The target is an SRPBCC domain-containing protein from Bacteroidota, possibly just one domain of it: MIANVKNQNFYRTITVNVPAGEAMKKISQVNHWWAKNFKGKAEKMNDKFTVRFGETFVDFQVTELVPDKKVTWKVTDCYLHWIDNKKEWVDTEVVFEISSKNNSTKIDFTHIGMVPGIECYSDCEQGWNGHVTESLFKLITEGKGMPE

The starting minibinder has 86 residues: NKKAIRKLRKQLEKLEEQMEYMQEVIQQSLQQFAEVIQQATGGTPSDADTLRIIQVNLRVAFRHLFRLRRRYRRLMRLYRALKAAQ

The predicted pose of the binder on its target:
């Protein structure tokens, strides 16, 4: 019951037929599934990186990394150009949790702080649906994602 | 003019809905926070992580509510000024 706090935040699950280590590696290849304009690294604890879409940017730091199981990116700064609250993502966290069973790997994506009713929710929900459930899924399963 | 006043009224109504919704999100998050505190038997790492997540959600929600309230007050002053000049 209390464990449902996670359900208040934007949450999606994909399942892929690759080992957990391969899924984790593909997640770190941010420019292959999310943003062509990607600077920095997302491979190790404390790594910093930036994604950019025109005037919009988001700065991240890897703040948690459990090999083959979990990675967390904390938003340290951002500029969401199309909304009034340009820094709405600051202090929020993007979390990937990986679990394997037999020949199947589940990736649970959560954006902590992305709660219904914030300014970007509808737009950011559509963006994450495209990038995570379609683009990242294709990168992992077909070897080529659809970054913007 | 009547067109400008009507437009402002619609904007104010939208802001009222957004503020009410955000207040509900905050109330739900505070309820969840209280429930974790009451049901925690030993202060486990999982409980601590859950509380941290709720605190992030509350911080984001309060920041947004504060911005909505500021915008509402500004537009309400403009609306009242236009009504008084009508």
């Amino acid at each position: 019951m209390i464990a449902n706090v996670k359900n208040q935040n934007f949450y999606r699950t994909i399942t892929v037929n690759v080992p957990a280590g391969e899924a984790m590696k593909k997640i770190s290849q941010v420019n292959h599934w999310w943003a062509k304009n990607f600077k920095g690294k997302a491979e190790k604890m404390n790594d910093k990186f930036t994604v950019r879409f025109g005037e919009t940017f988001v700065d991240f730091q890897v703040t948690e990394l459990v090999p083959d199981k979990k990675v967390t990116w904390k938003v340290t700064d951002c500029y969401l150009h199309w909304i009034d609250n340009k820094k709405e993502w600051v202090d929020t966290e993007v979390v990937f949790e990986i679990s394997s069973k037999n020949n199947s790997t589940k990736i649970d994506f959560t954006h902590i702080g992305m709660v219904p009713g914030i300014e970007c929710y509808s737009d950011c929900e559509q963006g994450w649906n495209g990038h995570v459930t379609e683009s990242l899924f294709k990168l992992i399963t077909e070897g080529k994602g659809m970054p913007e | 003019n009547k067109k400008a006043i009507r437009k402002l009224r619609k904007q104010l109504e939208k802001l009222e809905e957004q503020m009410e919704y955000m207040q509900e999100v905050i109330q739900q998050s505070l309820q969840q926070f209280a429930e974790v505190i009451q049901q925690a038997t030993g202060g486990t790492p999982s409980d601590a992580d859950t509380l941290r997540i709720i605190q992030v959600n509350l911080r984001v929600a309060f920041r947004h509510l504060f911005r909505l309230r500021r915008r509402y007050r500004r537009l309400m002053r403009l609306y009242r000024a236009l009504k008084a000049a009508q």

The site spans the target's N-terminal helix around Val5, strand residues including Asp91, Glu93 and Ile112, and loops around Asp84 and Val115 to Glu119. The binder meets it with two helices. All structures and binding effects here are computed predictions, not measurements.

## Variant 1: N57M, H64N

This form of the binder is predicted to grip the target far more tightly than the starting design. On helix 2, Asn57 hydrogen-bonds to target Asn9 and the Gly113 backbone, whereas the longer, nonpolar Met57 rests against target Val5, Lys6 and Asn9. Replacing His64 with asparagine trades contacts with target Gly117 to Glu119 for a hydrogen bond to Asn85. The binder also shifts, so credit cannot be divided. Both substitutions carry forward into the current lead.

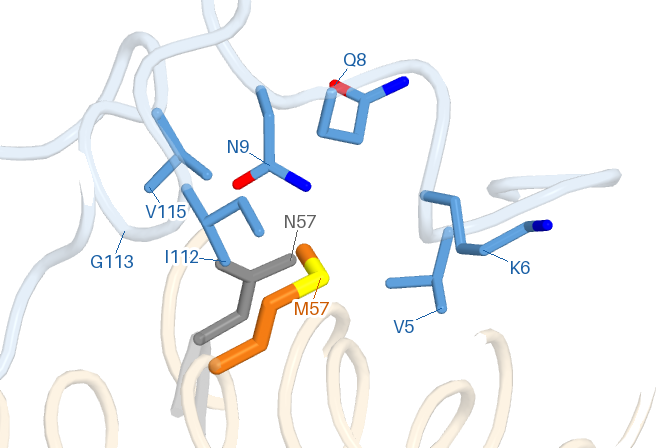
N57M near target Val5, Lys6 and Asn9, with the old side chain gray, the new one orange and target residues blue. Here and below, any dashes link polar atoms that lie close in one sampled model; the text follows the consensus of the predictions, so the two can differ.

## Variant 2: D49E, N64L

This variant's predicted binding parallels that of the current lead, which stays. Glu49 keeps the aspartate's salt bridge to target Lys70 but approaches the like-charged target Glu64. Leu64 exchanges the hydrogen bond to target Asn85 for nonpolar contact with Ile118, suggesting that either interaction can serve.

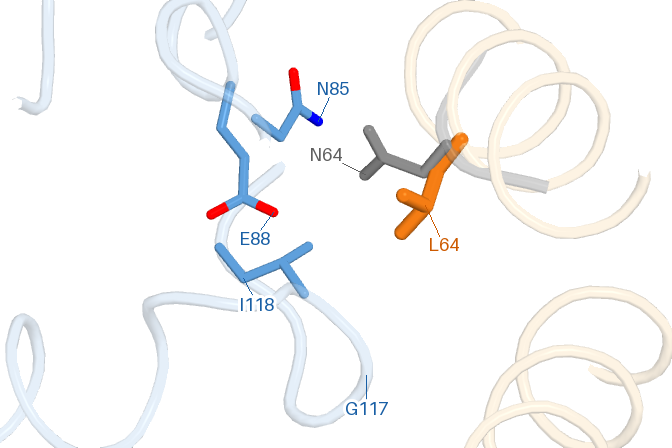
N64L near target Asn85 and Ile118.

## Variant 3: Y21T, E24I, T50Q, R52K

Here the modeled interaction with the target is weakened. On helix 1, Thr21 lacks the tyrosine's contacts with target Gln8 and Val115, and Ile24 cannot replace the glutamate's hydrogen bonds to the target's N-terminal backbone. On helix 2, Gln50 loses the threonine's hydrogen bond to target Lys6, and Lys52 drops the salt bridge to target Glu93. The pose shifts too, obscuring which loss matters.

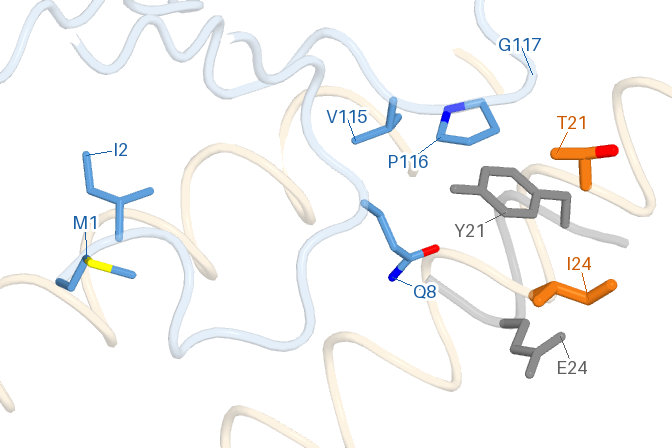
Y21T and E24I near target Met1, Ile2, Gln8 and Pro116.

## Variant 4: Q32L, T50Y

The modeled complex suggests that this pair loosens binding. Gln32 hydrogen-bonds to the backbone of target Ile2, Ala3 and Val5; leucine, with no polar group, only leans on Val5. The bulky Tyr50 leaves target Lys6 for Ile2 and Val5. The new nonpolar contacts apparently do not repay the lost hydrogen bonds.

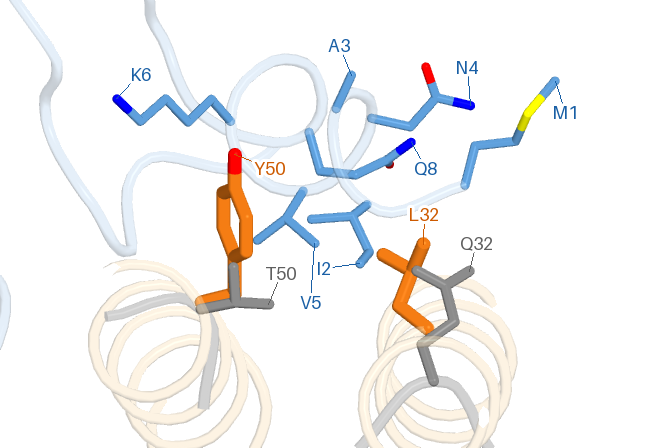
Q32L and T50Y near target Ile2, Val5 and Lys6.

## Variant 5: E24Q, T50I, R52I, I53V

Against the current lead, this variant's computed binding is judged far worse. Binder positions 24, 50 and 52 all lose steady contact with the target, and the shorter Val53 keeps target Ile112 but no longer reaches Lys6. Losing both the Thr50 and Ile53 contacts with that lysine may be especially costly.

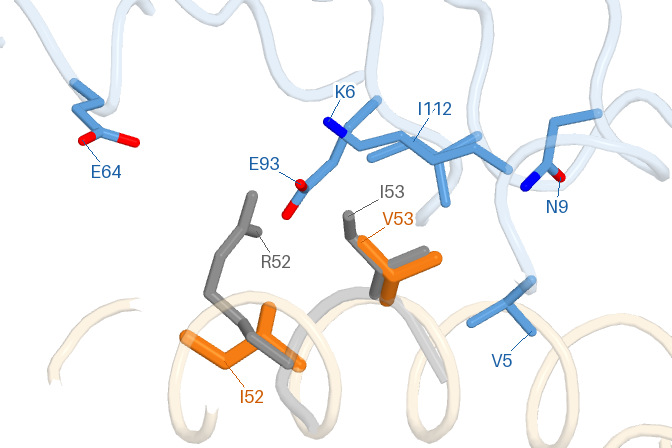
I53V and R52I near target Lys6, Glu93 and Ile112.

## Variant 6: R52M, I53E

This form is expected to grip the target about as tightly as the current lead. Met52 gives up the salt bridge to target Glu93, but also removes a positive charge near target Lys70. Glu53 still lies against target Lys6 and Ile112 and adds a hydrogen bond to Asn9. Reach may matter more than a nonpolar tip at position 53.

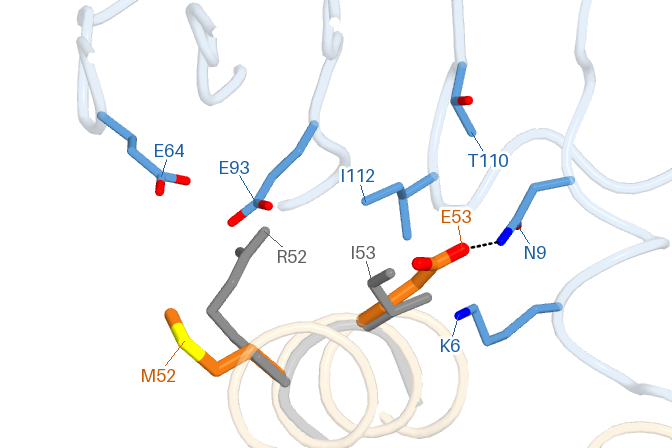
I53E and R52M near target Lys6, Asn9, Glu93 and Ile112.

## Variant 7: Y21V, E24V

Predicted binding again matches the current lead. Val21 keeps only target Pro116 and Gly117, and Val24 lets go of the target's N-terminus, while binder Val25 and Gln28 pick up target Val115 and Gln8 respectively. Similar losses occur in variant 3, which hints that its trouble lies on helix 2.

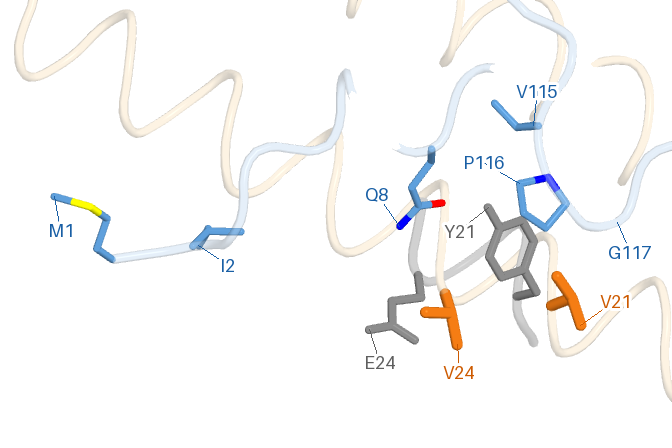
Y21V and E24V near target Met1, Ile2, Pro116 and Gly117.

## Variant 8: V25N, D49L, V56I, M57H

The predicted interaction is greatly weakened. Asn25 loses an already faint contact, and the uncharged Leu49 forfeits the salt bridge to target Lys70. Ile56 adds target Glu93 to its contact with Ile112. His57 hydrogen-bonds to target Asn9 but abandons Val5 and Lys6 for Gln8 and Val115. The lost salt bridge and methionine packing are both plausible causes.

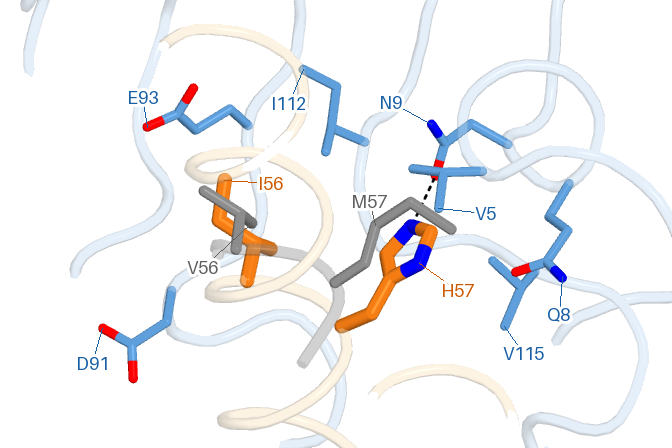
M57H and V56I near target Val5, Asn9, Glu93 and Ile112.

## Variant 9: R63E, R67E

The model suggests that these charge reversals leave binding essentially unchanged. Arg63 and Arg67 form salt bridges with target Asp91 and Asp84 respectively. Both disappear, leaving Glu63 beside a like charge and Glu67 against target Asn85. New hydrogen bonds from binder Gln18 and Asn64 may compensate, but the contacts do not fully explain the tolerance.

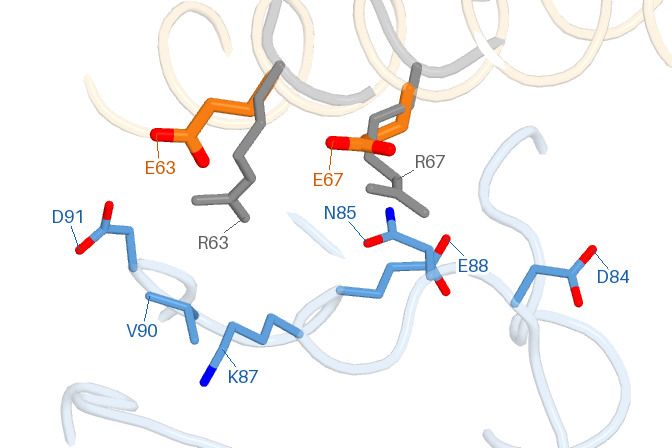
R63E and R67E near target Asp84, Asn85 and Asp91.

## Variant 10: V60A, R71K

This variant's computed binding is judged worse than the current lead's. Val60, midway along the binding face of helix 2, sits against target Asp91 and Thr92, whereas the smaller alanine merely grazes Gly113. Position 71 has only marginal contact before and after, so lost bulk at 60 is the likelier cause.

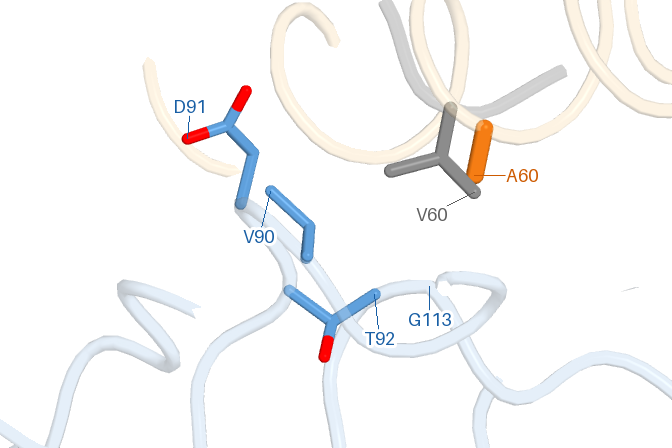
V60A near target Asp91, Thr92 and Gly113.

## Variant 11: N64D, R71Q

This form is predicted to hold the target just as tightly as the current lead. Asp64 retains the hydrogen bond to target Asn85, though it brings a negative charge near Glu88. Gln71, like the arginine, only brushes target Asp84. That tolerance strengthens the case against V60A in the previous variant.

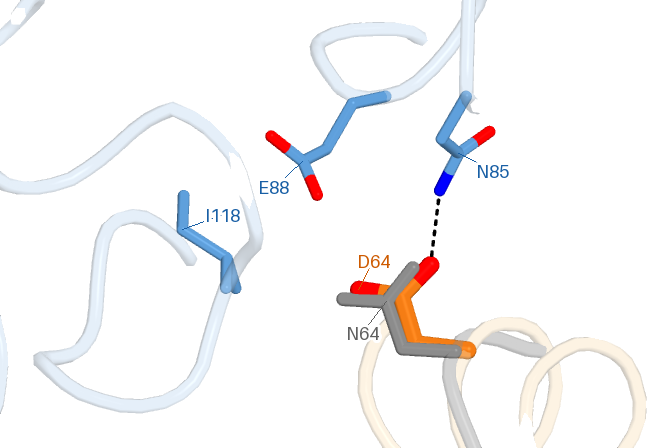
N64D near target Asn85 and Glu88.

## Variant 12: Q32D, R52M, I53Q, R59L

In modeled binding, this variant keeps pace with the current lead. Asp32 preserves one of the glutamine's backbone hydrogen bonds, to target Val5. Met52 again loses target Glu93, while Gln53 still spans target Lys6 and Ile112, and Leu59 replaces the arginine's packing against target Asp91. These retained contacts appear sufficient.

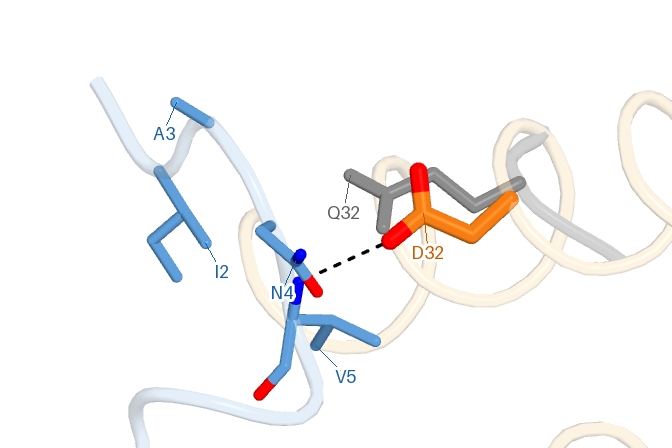
Q32D near target Ile2, Ala3, Asn4 and Val5.

## Variant 13: I53E, R59E

The computed interaction is preserved. Glu53 again keeps the isoleucine's contacts and hydrogen-bonds to target Asn9. Glu59 swaps packing against target Asp91 for a potentially repulsive approach to it. Either the effects cancel or both are small.

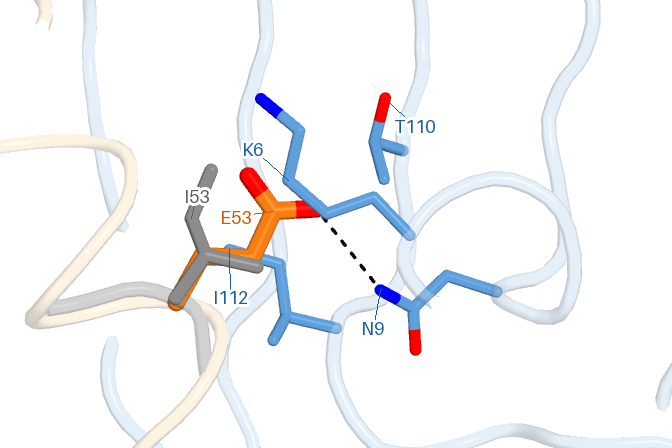
I53E near target Lys6, Asn9 and Ile112.

## Variant 14: Q18N, Y21L, S29G, R67Y

The modeled complex suggests that this set tightens binding. Asn18 settles against target Gly117, which the glutamine only grazes. Leu21 keeps target Pro116 and Gly117 while releasing Gln8 and Val115, and position 29 remains barely in contact. Tyr67 replaces the salt bridge to target Asp84 with packing and hydrogen bonds along Asp84 and Asn85, including their backbone. A closer fit to both loops may explain the gain, though no substitution is isolated. All four carry forward into the new current lead.

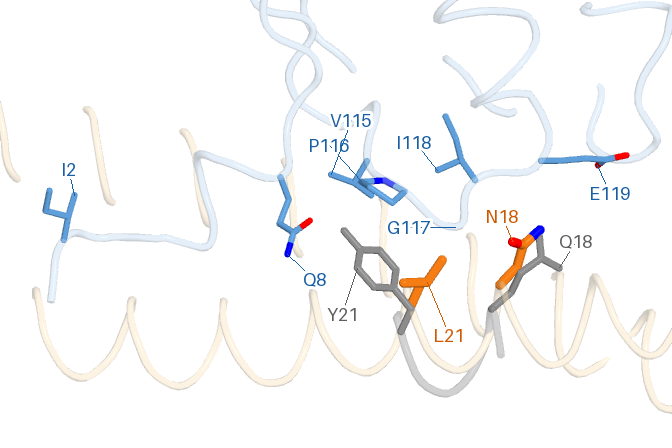
Y21L and Q18N near target Gln8, Pro116 and Gly117.

## Variant 15: Q32H, R71F

Compared with the current lead, predicted binding is judged equivalent. His32 keeps the hydrogen bond to the target's Val5 backbone and adds contact with Asn4. Arg71 now forms salt bridges with target Asp84 and Glu119; Phe71 rests against both instead. Binder Tyr67 loses several contacts, perhaps offset by a new salt bridge from binder Arg74 to target Asp84.

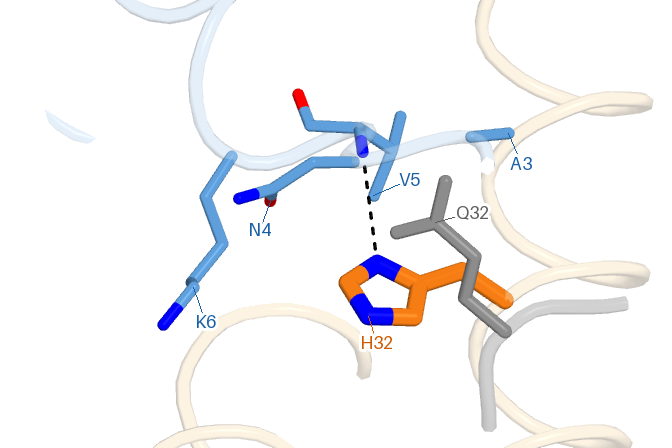
Q32H near target Asn4 and Val5.

## Variant 16: Q31E, Q32H

This form's expected grip equals the current lead's. Neither glutamine nor glutamate at binder position 31 steadily contacts the target. His32 again maintains the backbone hydrogen bond to target Val5, so histidine seems a workable stand-in for glutamine.

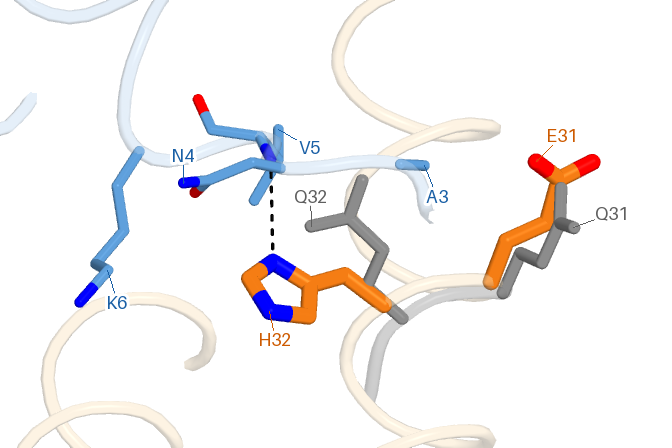
Q32H and Q31E near target Asn4 and Val5.

## Variant 17: Q28L, Q32E

This variant's modeled binding parallels the current lead's. Leu28 lies against target Val5 just as the glutamine does. Glu32 keeps the Val5 backbone hydrogen bond and extends its contacts to target Ala3 and Asn4, yet these additions bring no evident gain.

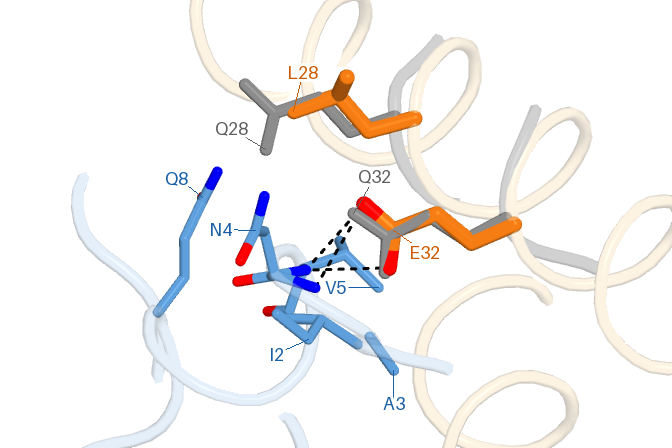
Q32E and Q28L near target Ala3, Asn4 and Val5.

## Variant 18: N18Q, M22L, M57Q, R71H

The predicted interaction is weakened. Gln18 and Leu22 both stay on target Gly117, with Gln18 adding a backbone hydrogen bond, while His71 loses the arginine's salt bridges. Gln57 hydrogen-bonds to target Asn9 but leaves Val5 and Lys6, and binder Gln32 and Thr50 lose their hydrogen bonds to those two residues. As with histidine earlier, a polar side chain at 57 seems a poor substitute for methionine.

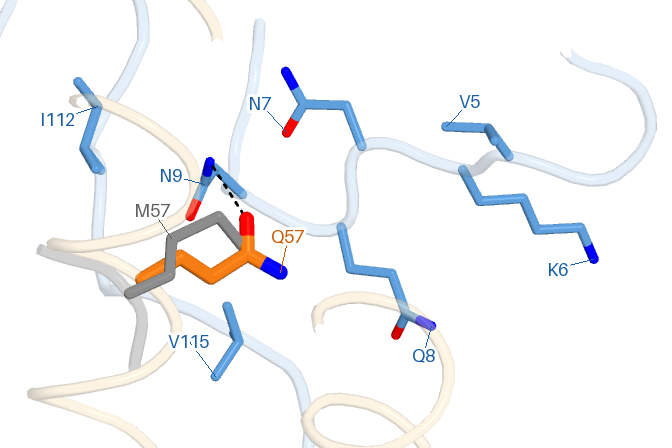
M57Q near target Val5, Lys6, Asn9 and Val115.

## Variant 19: T50W, I53D, R63Y, R71L

The model suggests that these substitutions loosen binding sharply. In the current lead, Thr50 and Ile53 hold target Lys6, while Arg63 and Arg71 engage target Asp91 and Asp84 respectively. The variant cannot be placed reliably, so its contacts are unknown. A bulky tryptophan and a short aspartate might disrupt the fit around target Lys6.

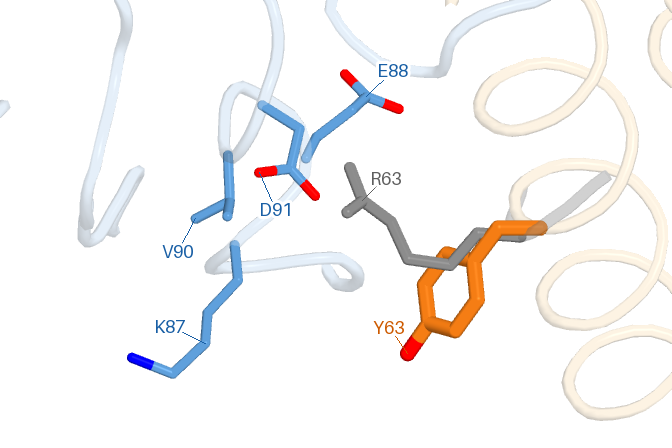
R63Y near target Glu88, Val90 and Asp91, with the variant laid onto the current lead's pose.

## The resulting design

The best design overall is variant 14, carrying Q18N, Y21L, S29G, N57M, H64N and R67Y: NKKAIRKLRKQLEKLEENMELMQEVIQQGLQQFAEVIQQATGGTPSDADTLRIIQVMLRVAFRNLFYLRRRYRRLMRLYRALKAAQ

Its interface is modeled with confidence, and its predicted binding is far better than the starting design's.

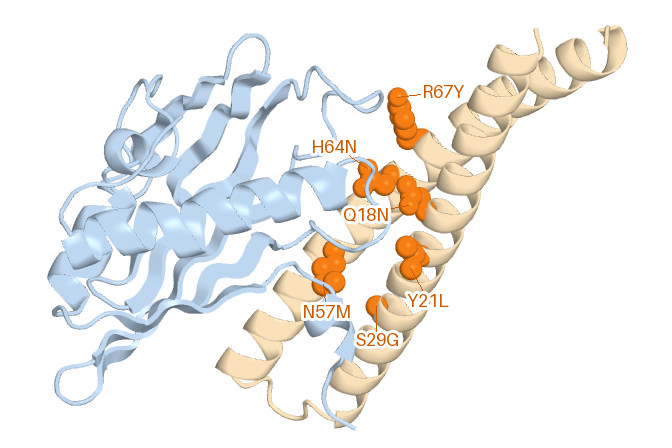
The final complex, with the target pale blue, the binder pale orange and side chains that differ from the start as orange spheres.

## What this target wants

The predictions favor a close fit around target Val5, Lys6 and Ile112. That means a flexible, nonpolar methionine at binder position 57, a small hydrogen-bonding threonine at 50, and isoleucine, glutamine or glutamate at 53 to span the lysine and isoleucine. Position 32 suits a polar group that can bond to the target's Val5 backbone. Asp49 or Glu49 pairs with target Lys70, and Val60 supplies bulk against target Asp91 and Thr92.

Toward the edges, the favored design sets Asn18 and Leu21 against target Gly117, and Asn64 and Tyr67 against the Asp84–Asn85 loop. The arginines at binder positions 52, 59, 63 and 71 each prove replaceable in at least one modeled variant.

The predictions argue against replacing Thr50, making position 57 polar, shortening 53 or 60, and putting leucine at 32 or 49. Each appears only alongside other substitutions, so these cautions remain inferences.